The site addressed here posed a mixed chemical problem. A nonpolar patch of aromatic, valine and proline side chains lay among many acidic groups and a few basic ones, beside a glycine-containing loop with exposed backbone. A binder had to cover the patch without burying unpaired charge or crowding the surface. The target was E_1r26, possibly one domain of a longer protein, and the binder was a nanobody. Every structure and every binding effect described below was computed; none was measured.

Target sequence: MARPSNVKPSPHVIKSLEELREATASNRISVIVFTHPDSKRSKEIKEKLKKLAEEFPDVDIYLVDTSTNPEAREWYNITSVPTFVIEKGGEPLGEVKGPDIDKLRETLDELLARLEHHHHHH
Starting nanobody sequence: QVQLQESGGGLVQAGGSLRLSCAASAAIFDDYNFGWYRQAPGKERAAAAAAPSGGTSYAADSVKGRFTISRDNAKNTVYLQMNSLKPEDTAVYYCAAFKYGPDFGYYWGQGTQVTVSS

Modelled complex:
């Protein structure tokens, strides 16, 4: 039925670790994208992530600039960018390193399928 | 190998307080972030509070101002102080330890029941 989400499927810019932890504590799947927003890769990734958000409307996407968010970089032990971390209810579900959006899509498909199977227990 | 054991759950009246404890092995206590998660009846498990090993602690909006997480490094123990409890806080509370990056991993405790009566 109608889901209780008030968030449109689009990348959201995060400005602090506190904001990030609040956002990813929801029951929705969160994809946290660690990158640098002033680079061409950051701009290109943002457009690809917008399309990904449309493909997965039940997933929230958050963009974190590691140069201005050192606490978030340290919390998530980010050593290279881009890196994608997937969480649900604050629980870590997976990690994808590198700019591979197709790998991220595959990972999301696998996690969504596993969560539906586990949730229904059939 | 990290072993986590929760304690301190129980029945409490609304408005009351309760402190949960999570005893962890010394093996990797300093290297892991710790958090408290809860699963209410018919709901999925969700984070309540977290205490990173070297960073700022966090609490979910639904419990902010009421729940406080802390660490006692001398006892390898993480606490969740729960004040102004509401029936909505009724859940099984889990302690979890997690580490991101190349050695990605996590451990979960068995859970402790908290029941808040009106």
């Amino acid at each position: 039925m109608a889901r209780p989400s008030n968030v449109k499927p689009s990348p959201h810019v995060i400005k602090s670790l506190e904001e990030l932890r609040e956002a990813t504590a929801s029951n929705r799947i969160s994809v946290i994208v660690f990158t640098h927003p002033d680079s061409k890769r950051s701009k290109e990734i943002k457009e690809k992530l917008k399309k990904l958000a449309e493909e997965f409307p039940d997933v929230d996407i958050y963009l974190v600039d590691t140069s201005t968010n050192p606490e978030a970089r340290e919390w998530y032990n980010i050593t290279s960018v881009p890196t994608f971390v997937i969480e649900k209810g604050g629980e870590p579900l997976g990690e994808v390193k590198g700019p591979d959006i197709d790998k991220l899509r595959e990972t999301l498909d696998e996690l969504l399928a596993r969560l539906e199977h586990h949730h229904h227990h059939h | 190998q990290v072993q986590l054991q929760e304690s301190g759950g129980g029945l409490v009246q609304a408005g009351g307080s309760l402190r949960l404890s999570c005893a962890a092995s010394a093996a990797i206590f300093d290297d892991y972030n710790f958090g408290w998660y809860r699963q209410a009846p018919g709901k999925e498990r969700a984070a309540a509070a977290a205490a990173p090993s070297g960073g700022t602690s966090y609490a979910a909006d639904s419990v902010k101002g009421r729940f406080t997480i802390s660490r006692d490094n001398a006892k390898n123990t993480v606490y969740l102080q729960m004040n102004s409890l509401k029936p909505e806080d009724t859940a099984v509370y889990y302690c979890a330890a997690f580490k991101y990056g190349p050695d990605f991993g996590y451990y979960w405790g068995q859970g402790t029941q908290v029941t808040v009566s009106s």

Residues were numbered sequentially along each chain as shown, not by an antibody scheme. In the starting model, the binder's framework supplied salt bridges from Glu44 to target Lys88, from Arg45 to target Glu91, and from Lys64 to target Glu18 and Glu22. Binder Asp61 lay near target Glu22, a pairing of like charges. The CDRs covered much of the nonpolar patch. Each mutant below was compared with the best design so far, which at the outset was this starting nanobody.

### F98D

It was F98D that was evaluated first, and the resulting mutant was predicted to be a looser binder of the target than the best design so far. The starting design was kept. Phe98, in CDR3, had packed against target Trp75 and Pro92; Asp98 could not be placed with confidence. A likely reason is that a charged side chain suits this nonpolar surface poorly.

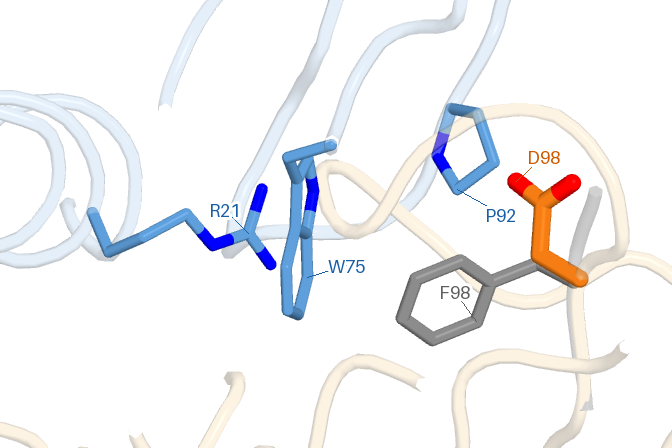
F98D, with the old side chain in gray, the new one in orange and target residues Arg21, Trp75 and Pro92 in blue, the mutant being laid onto the earlier pose. Each close-up shows one of several predicted models, with close polar atoms joined by dashes; some don't hold up in repeat predictions, and the text doesn't count them.

### Y100M

Y100M was evaluated for its effect on binding to the target, and the predicted call was unfavorable. The swap was not carried forward. Tyr100, in CDR3, had packed on target Trp75, Tyr76, Val85 and Pro92, and had hydrogen-bonded to Glu87. Its backbone also hydrogen-bonded to Asn77. The model gave no dependable position for Met100. Methionine is nonpolar but has no aromatic ring, which may be what this pocket missed.

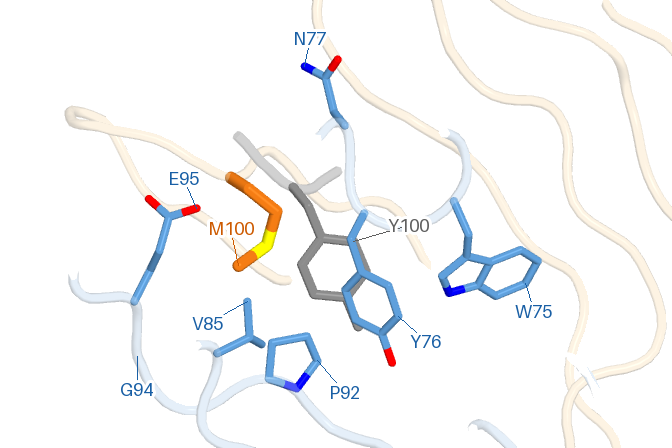
Y100M beside target residues Trp75, Tyr76, Asn77, Val85, Pro92, Gly94 and Glu95.

### Y100L

Adding Y100L to the binder was predicted to make binding weaker, so the starting design remained the best. The swap replaced the same Tyr100, with its packing on the target's Trp75, Tyr76, Val85 and Pro92 and its hydrogen bonds to Asn77 and Glu87. No reliable contacts could be assigned to Leu100. As with methionine, the missing aromatic ring is a plausible cause.

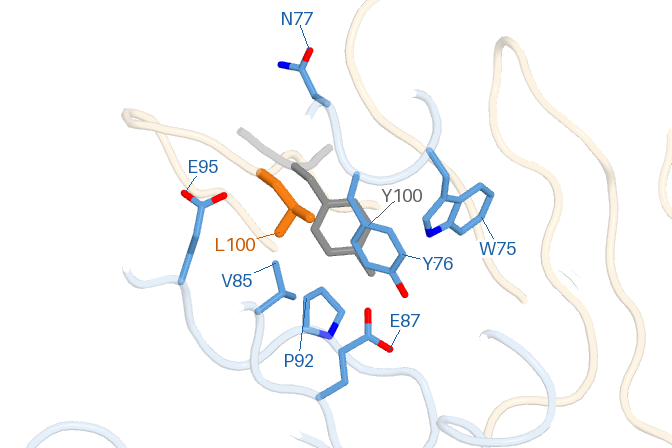
Y100L beside target residues Trp75, Tyr76, Asn77, Val85, Glu87, Pro92 and Glu95.

### Y100W

With Y100W under evaluation, the mutant was predicted to be a looser binder of the target than the best design so far, and it was set aside. This swap kept an aromatic side chain at position 100 but made it larger. The placement of Trp100 was too uncertain to show which of tyrosine's contacts survived. The extra bulk may have been hard to accommodate.

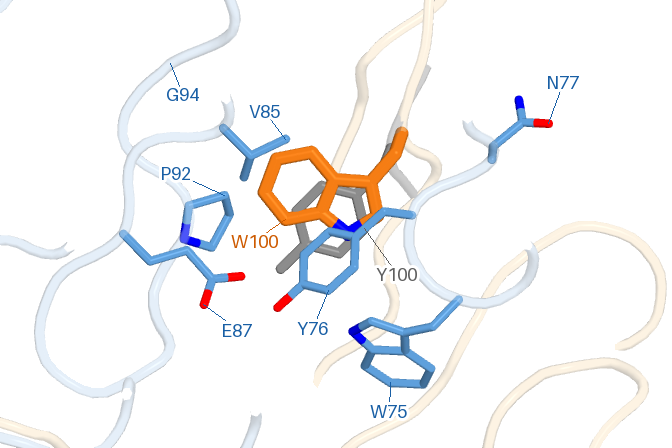
Y100W beside target residues Trp75, Tyr76, Asn77, Val85, Glu87, Pro92 and Gly94.

### G101T

G101T was evaluated for its effect on binding to the target, and the predicted call was unfavorable. The best design so far did not change. Gly101, the next residue along CDR3, had only grazed target Tyr76, Asn77 and Glu95. Thr101 had no well-defined pose. Glycine's lack of a side chain may have mattered here, since threonine adds bulk close to the target.

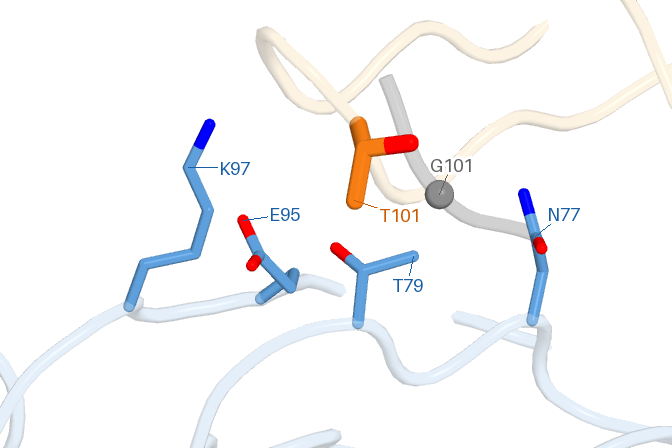
G101T beside target residues Asn77, Thr79, Glu95 and Lys97.

### Y58W

Adding Y58W to the binder was predicted to make binding tighter, and this mutant became the best design so far. Tyr58, in CDR2, had packed on target Arg21 alone; Trp58 reached Arg21, Glu22 and Ala25. The larger aromatic surface probably helped. Nearby, binder Asp61 gained a backbone hydrogen bond to Glu22 and packed on it, while binder Asn33 lost its packing on Trp75.

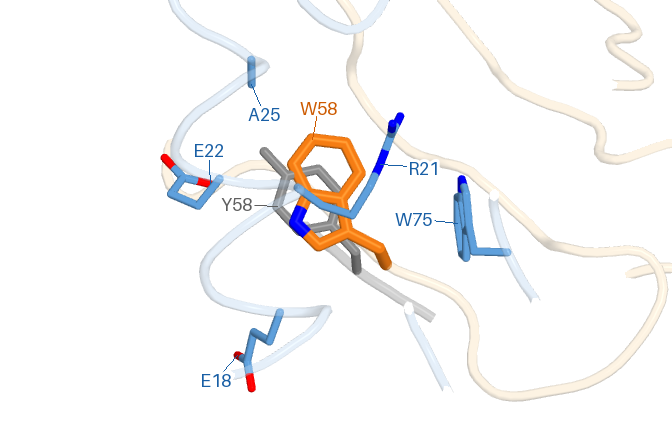
Y58W beside target residues Glu18, Arg21, Glu22, Ala25 and Trp75.

### Y100I

Y100I was evaluated next, on the Trp58 background, and the mutant was predicted to be a much looser binder of the target than the best design so far. It was not kept. Tyr100 now packed on target Tyr76, Val85 and Pro92, with its hydrogen bonds to Asn77 and Glu87 intact. Ile100 could not be positioned with confidence. Isoleucine is nonpolar but not aromatic, which again may explain the large predicted loss.

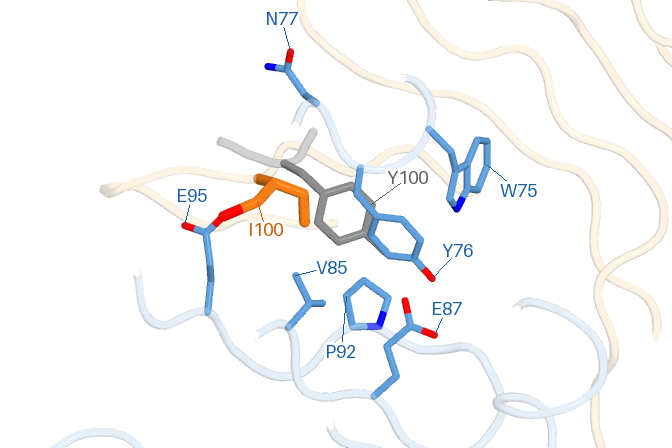
Y100I beside target residues Trp75, Tyr76, Asn77, Val85, Glu87, Pro92 and Glu95.

### W58L

W58L was evaluated for its effect on binding to the target, and the predicted call was unfavorable, leaving Trp58 in place. Trp58 had packed on target Arg21, Glu22 and Ala25, whereas the model was unsure where Leu58 would sit. Leucine offers a smaller, non-aromatic surface, a likely disadvantage at this position.

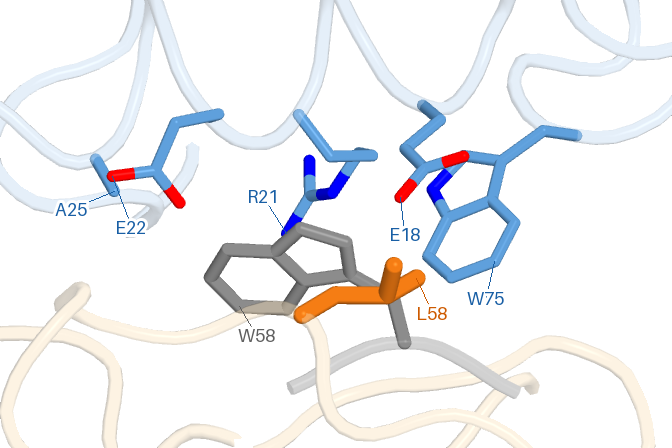
W58L laid onto the earlier design's pose, beside target residues Glu18, Arg21, Glu22, Ala25 and Trp75.

### Y100D

Adding Y100D to the binder was predicted to make binding much weaker, and the swap was dropped. It replaced Tyr100, still packed on target Tyr76, Val85 and Pro92, with a short acidic side chain whose pose was not reliable. Aspartate lacks an aromatic surface and brings a negative charge to a region that includes target Glu87, so a poor fit would be expected.

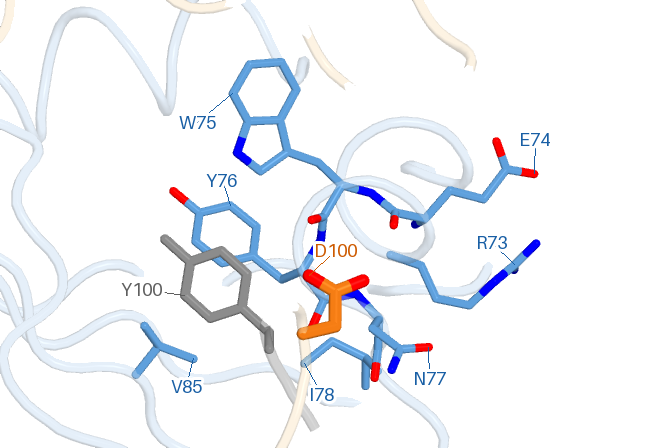
Y100D laid onto the earlier design's pose, beside target residues Arg73, Glu74, Trp75, Tyr76, Asn77, Ile78 and Val85.

### Y106N

In the case of Y106N, the mutant was predicted to be about as tight a binder of the target as the best design so far, which was left unchanged. Tyr106, late in CDR3, had hydrogen-bonded to target Glu91 and packed on Glu91 and Pro92. Asn106 kept only slight contact with both. Binder Phe98 gained packing on Glu91, which may have offset part of the loss.

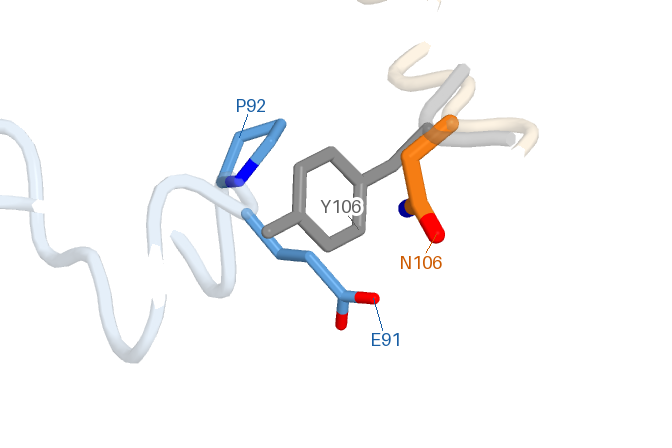
Y106N beside target residues Glu91 and Pro92, with the old binder laid onto the new pose.

### S57T

S57T was evaluated for its effect on binding to the target, and the predicted call was neutral. The swap was not adopted. Neither Ser57, in CDR2, nor Thr57 made a lasting contact with the target. A small change between two hydroxyl-bearing side chains away from the interface would be expected to matter little.

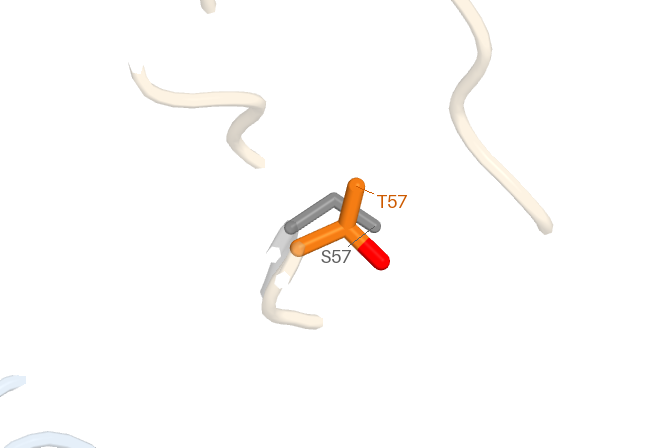
S57T in CDR2, where no target residue is close enough to be drawn.

### A50G, F98Y and Y106P

Adding A50G, F98Y and Y106P together was predicted to make binding weaker, and none of the three was carried forward. Ala50, in CDR2, had packed on target Trp75, Phe98 on Pro92, and Tyr106 on Glu91 and Pro92 with a hydrogen bond to Glu91. None of the replacements had a trustworthy pose. The contacts therefore could not show which swap was responsible.

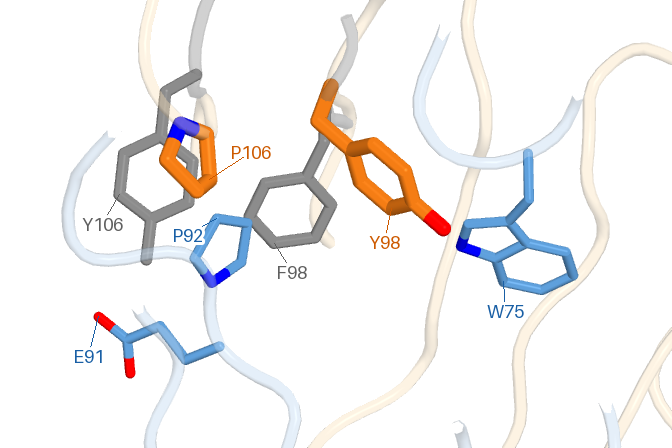
F98Y and Y106P laid onto the earlier design's pose, beside target residues Trp75, Glu91 and Pro92.

### Y100V

Y100V was then evaluated, and the mutant was predicted to be a much looser binder of the target than the best design so far. Tyr100 was retained, along with its packing on target Tyr76, Val85 and Pro92. Val100 had no confident placement. Valine is smaller and has no ring, so it probably could not cover the same surface.

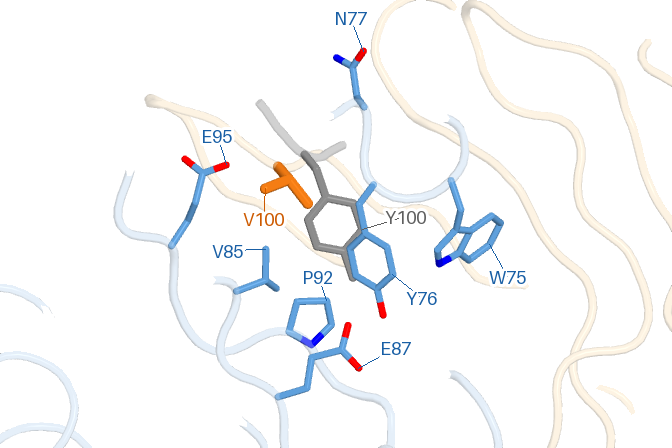
Y100V beside target residues Trp75, Tyr76, Asn77, Val85, Glu87, Pro92 and Glu95.

### F98I, Y100F and Y106T

F98I, Y100F and Y106T were evaluated together for their effect on binding to the target, and the predicted call was strongly favorable. The triple mutant became the best design so far. Ile98 kept the packing on target Pro92. Phe100 lost the hydrogen bond to Glu87 but kept the backbone one to Asn77, and it packed on Trp75 as well as Tyr76, Val85 and Pro92. Thr106 kept only its packing on Glu91.

Elsewhere, binder Thr56 gained a hydrogen bond to Glu71, and Tyr37 moved its hydrogen bond from the backbone of Gly90 to that of Gly89, losing its packing on Gly90. The salt bridge from Arg45 to Glu91 was lost. Phe100 keeps an aromatic ring while shedding a polar group, which may have helped, but the three effects were not separated.

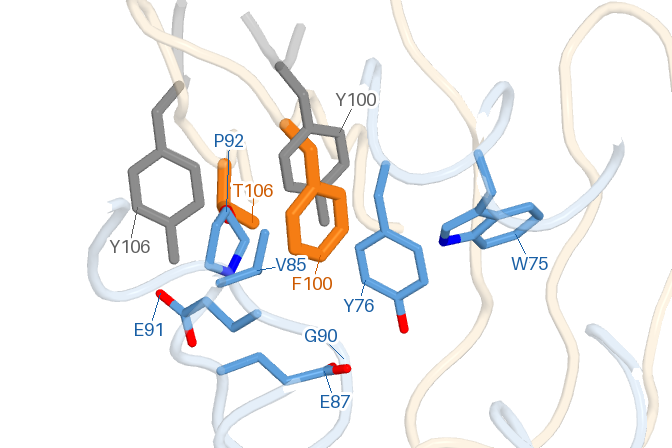
Y100F and Y106T beside target residues Trp75, Tyr76, Val85, Glu87, Gly90, Glu91 and Pro92.

### F104Y

Adding F104Y to the binder was predicted to make binding weaker, and Phe104 was kept. Tyr104, in CDR3, preserved the packing on target Pro92, Leu93 and Gly94 and even added a hydrogen bond to the backbone of Leu93. Trp58 lost its packing on Ala25, and Asp61 its packing on Glu22. These modest shifts do not clearly explain the result.

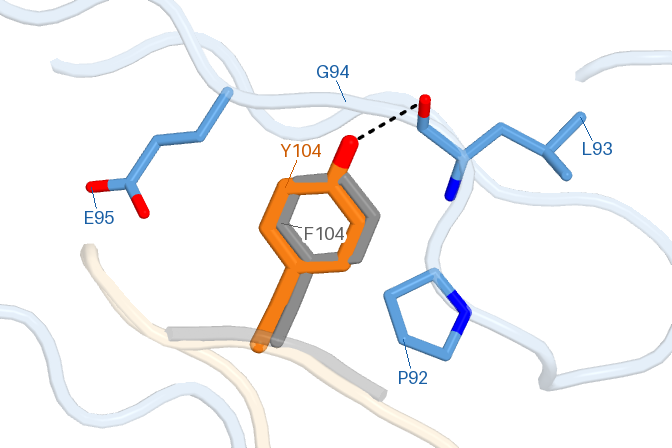
F104Y beside target residues Pro92, Leu93, Gly94 and Glu95.

### N33V

It was N33V that was evaluated next, and the mutant was predicted to be a tighter binder of the target than the best design so far, whose place it took. Asn33, in CDR1, had made only marginal contact with target Trp75; Val33 packed on it. A nonpolar side chain plausibly suits that aromatic surface better. Tyr37 returned to the backbone of Gly90 and packed on Gly90 and Glu91, while Glu44 lost packing on Asn27 and Phe100 lost packing on Val85.

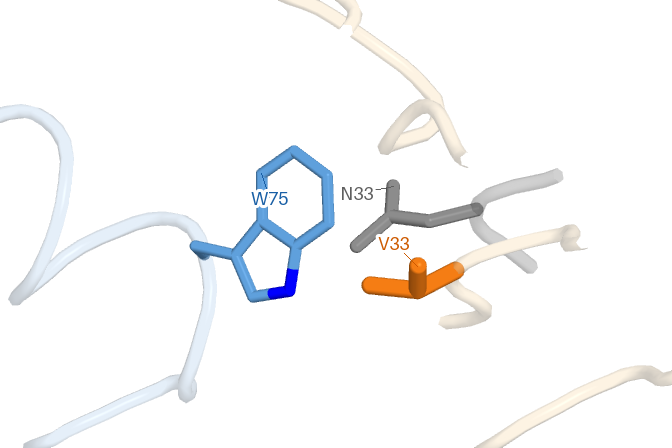
N33V beside target residue Trp75.

### P52H, T56I and F104G

P52H, T56I and F104G were evaluated together for their effect on binding to the target, and the predicted call was neutral. The best design so far stayed as it was. His52 packed on target Glu74 and Trp75 and hydrogen-bonded to the backbone of Glu74, where Pro52 had only packed on Trp75. Ile56 replaced a hydrogen bond to Glu71 with packing on Glu71 and Trp75. Gly104 gave up Phe104's packing on Pro92, Leu93, Gly94 and Glu95. Gains and losses may have balanced, but the individual effects remain unknown.

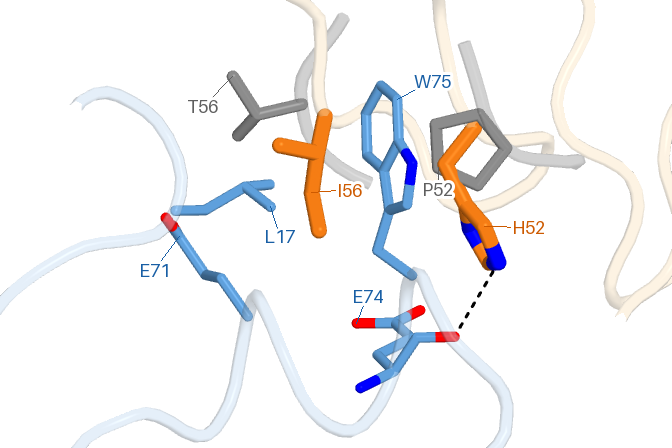
P52H and T56I beside target residues Leu17, Glu71, Glu74 and Trp75.

### A50W

Adding A50W to the binder was predicted to make binding much weaker, so Ala50 was retained. Trp50 packed on target Arg21, Trp75 and Pro92, more residues than Ala50 had touched, but Trp58 lost its packing on Trp75. The large side chain probably crowded a position that suited a small one.

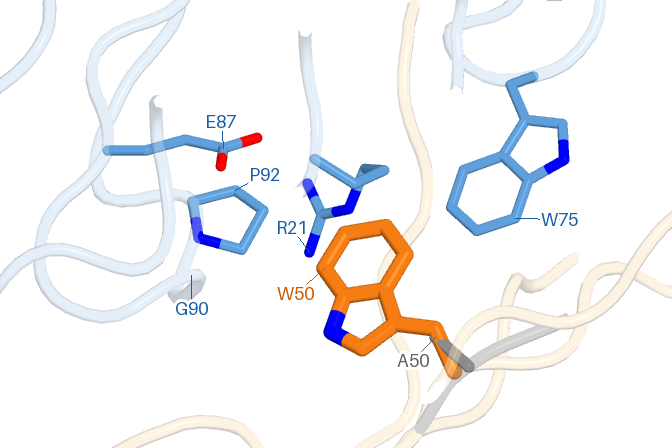
A50W beside target residues Arg21, Trp75, Glu87, Gly90 and Pro92.

### T106D

T106D was evaluated on the same background, and the mutant was predicted to be a much looser binder of the target than the best design so far. The swap was rejected. Thr106 had only lightly touched target Pro92, and Asp106 could not be placed reliably. With target Glu91 close by, repulsion between like charges is a reasonable explanation.

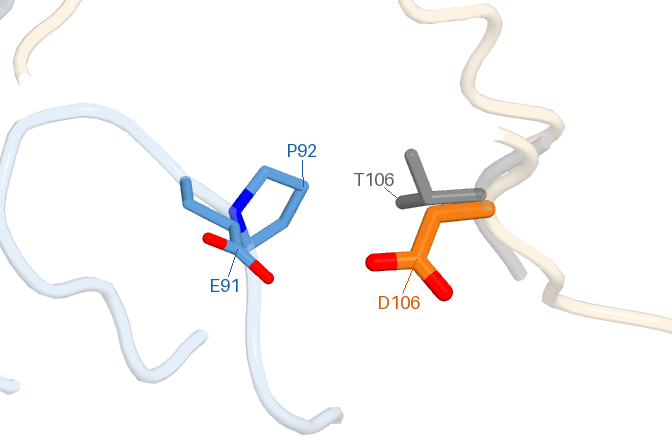
T106D laid onto the earlier design's pose, beside target residues Glu91 and Pro92.

### The final design and what the site favored

The overall best was the N33V mutant, which also carried Y58W, F98I, Y100F and Y106T. It was predicted to bind far more tightly than the starting nanobody.

Final nanobody sequence: QVQLQESGGGLVQAGGSLRLSCAASAAIFDDYVFGWYRQAPGKERAAAAAAPSGGTSWAADSVKGRFTISRDNAKNTVYLQMNSLKPEDTAVYYCAAIKFGPDFGTYWGQGTQVTVSS

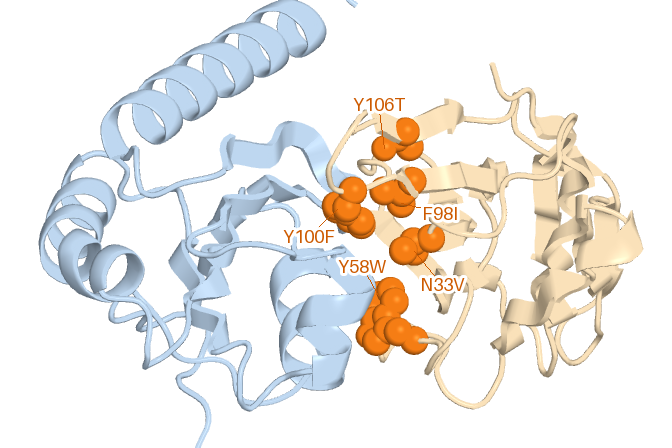
The whole final complex, with the target in pale blue, the binder in pale orange and the side chains that differ from the start as orange spheres.

The predictions favored a binder that covers target Trp75 and Pro92 with well-fitted nonpolar side chains. Position 100 appeared central. Phenylalanine was favored there, though only alongside two other swaps; tyrosine was the better choice over tryptophan, aspartate and every non-aromatic replacement tried. Position 58 favored tryptophan, which in the final model packed on Glu18, Arg21, Ala25 and Trp75. Position 33 favored valine against Trp75, and position 50 favored a small alanine over tryptophan.

At position 98, a nonpolar residue looked preferable to aspartate, but the merit of isoleucine was never isolated. Position 106 tolerated asparagine in place of tyrosine and accepted threonine within the favorable triple mutant, whereas aspartate was strongly disfavored. Gly101 was best left without a side chain, as far as the one swap there could show. Phe104 was preferred to tyrosine, yet its loss was tolerated in a combined mutant, so its importance remains uncertain.

Around this core, the final model kept Glu44 paired with Lys88, Arg45 with Glu91 and Lys64 with Glu18, while Tyr37 and Ala47 bonded to the backbone of the glycine loop. The predictions therefore advise keeping these polar contacts at the rim, adding no acidic side chains near the target's glutamates, and avoiding bulk where the fit is already close. Asp61 still lay near Glu18 and Glu22, a like-charge contact that no mutant tested directly.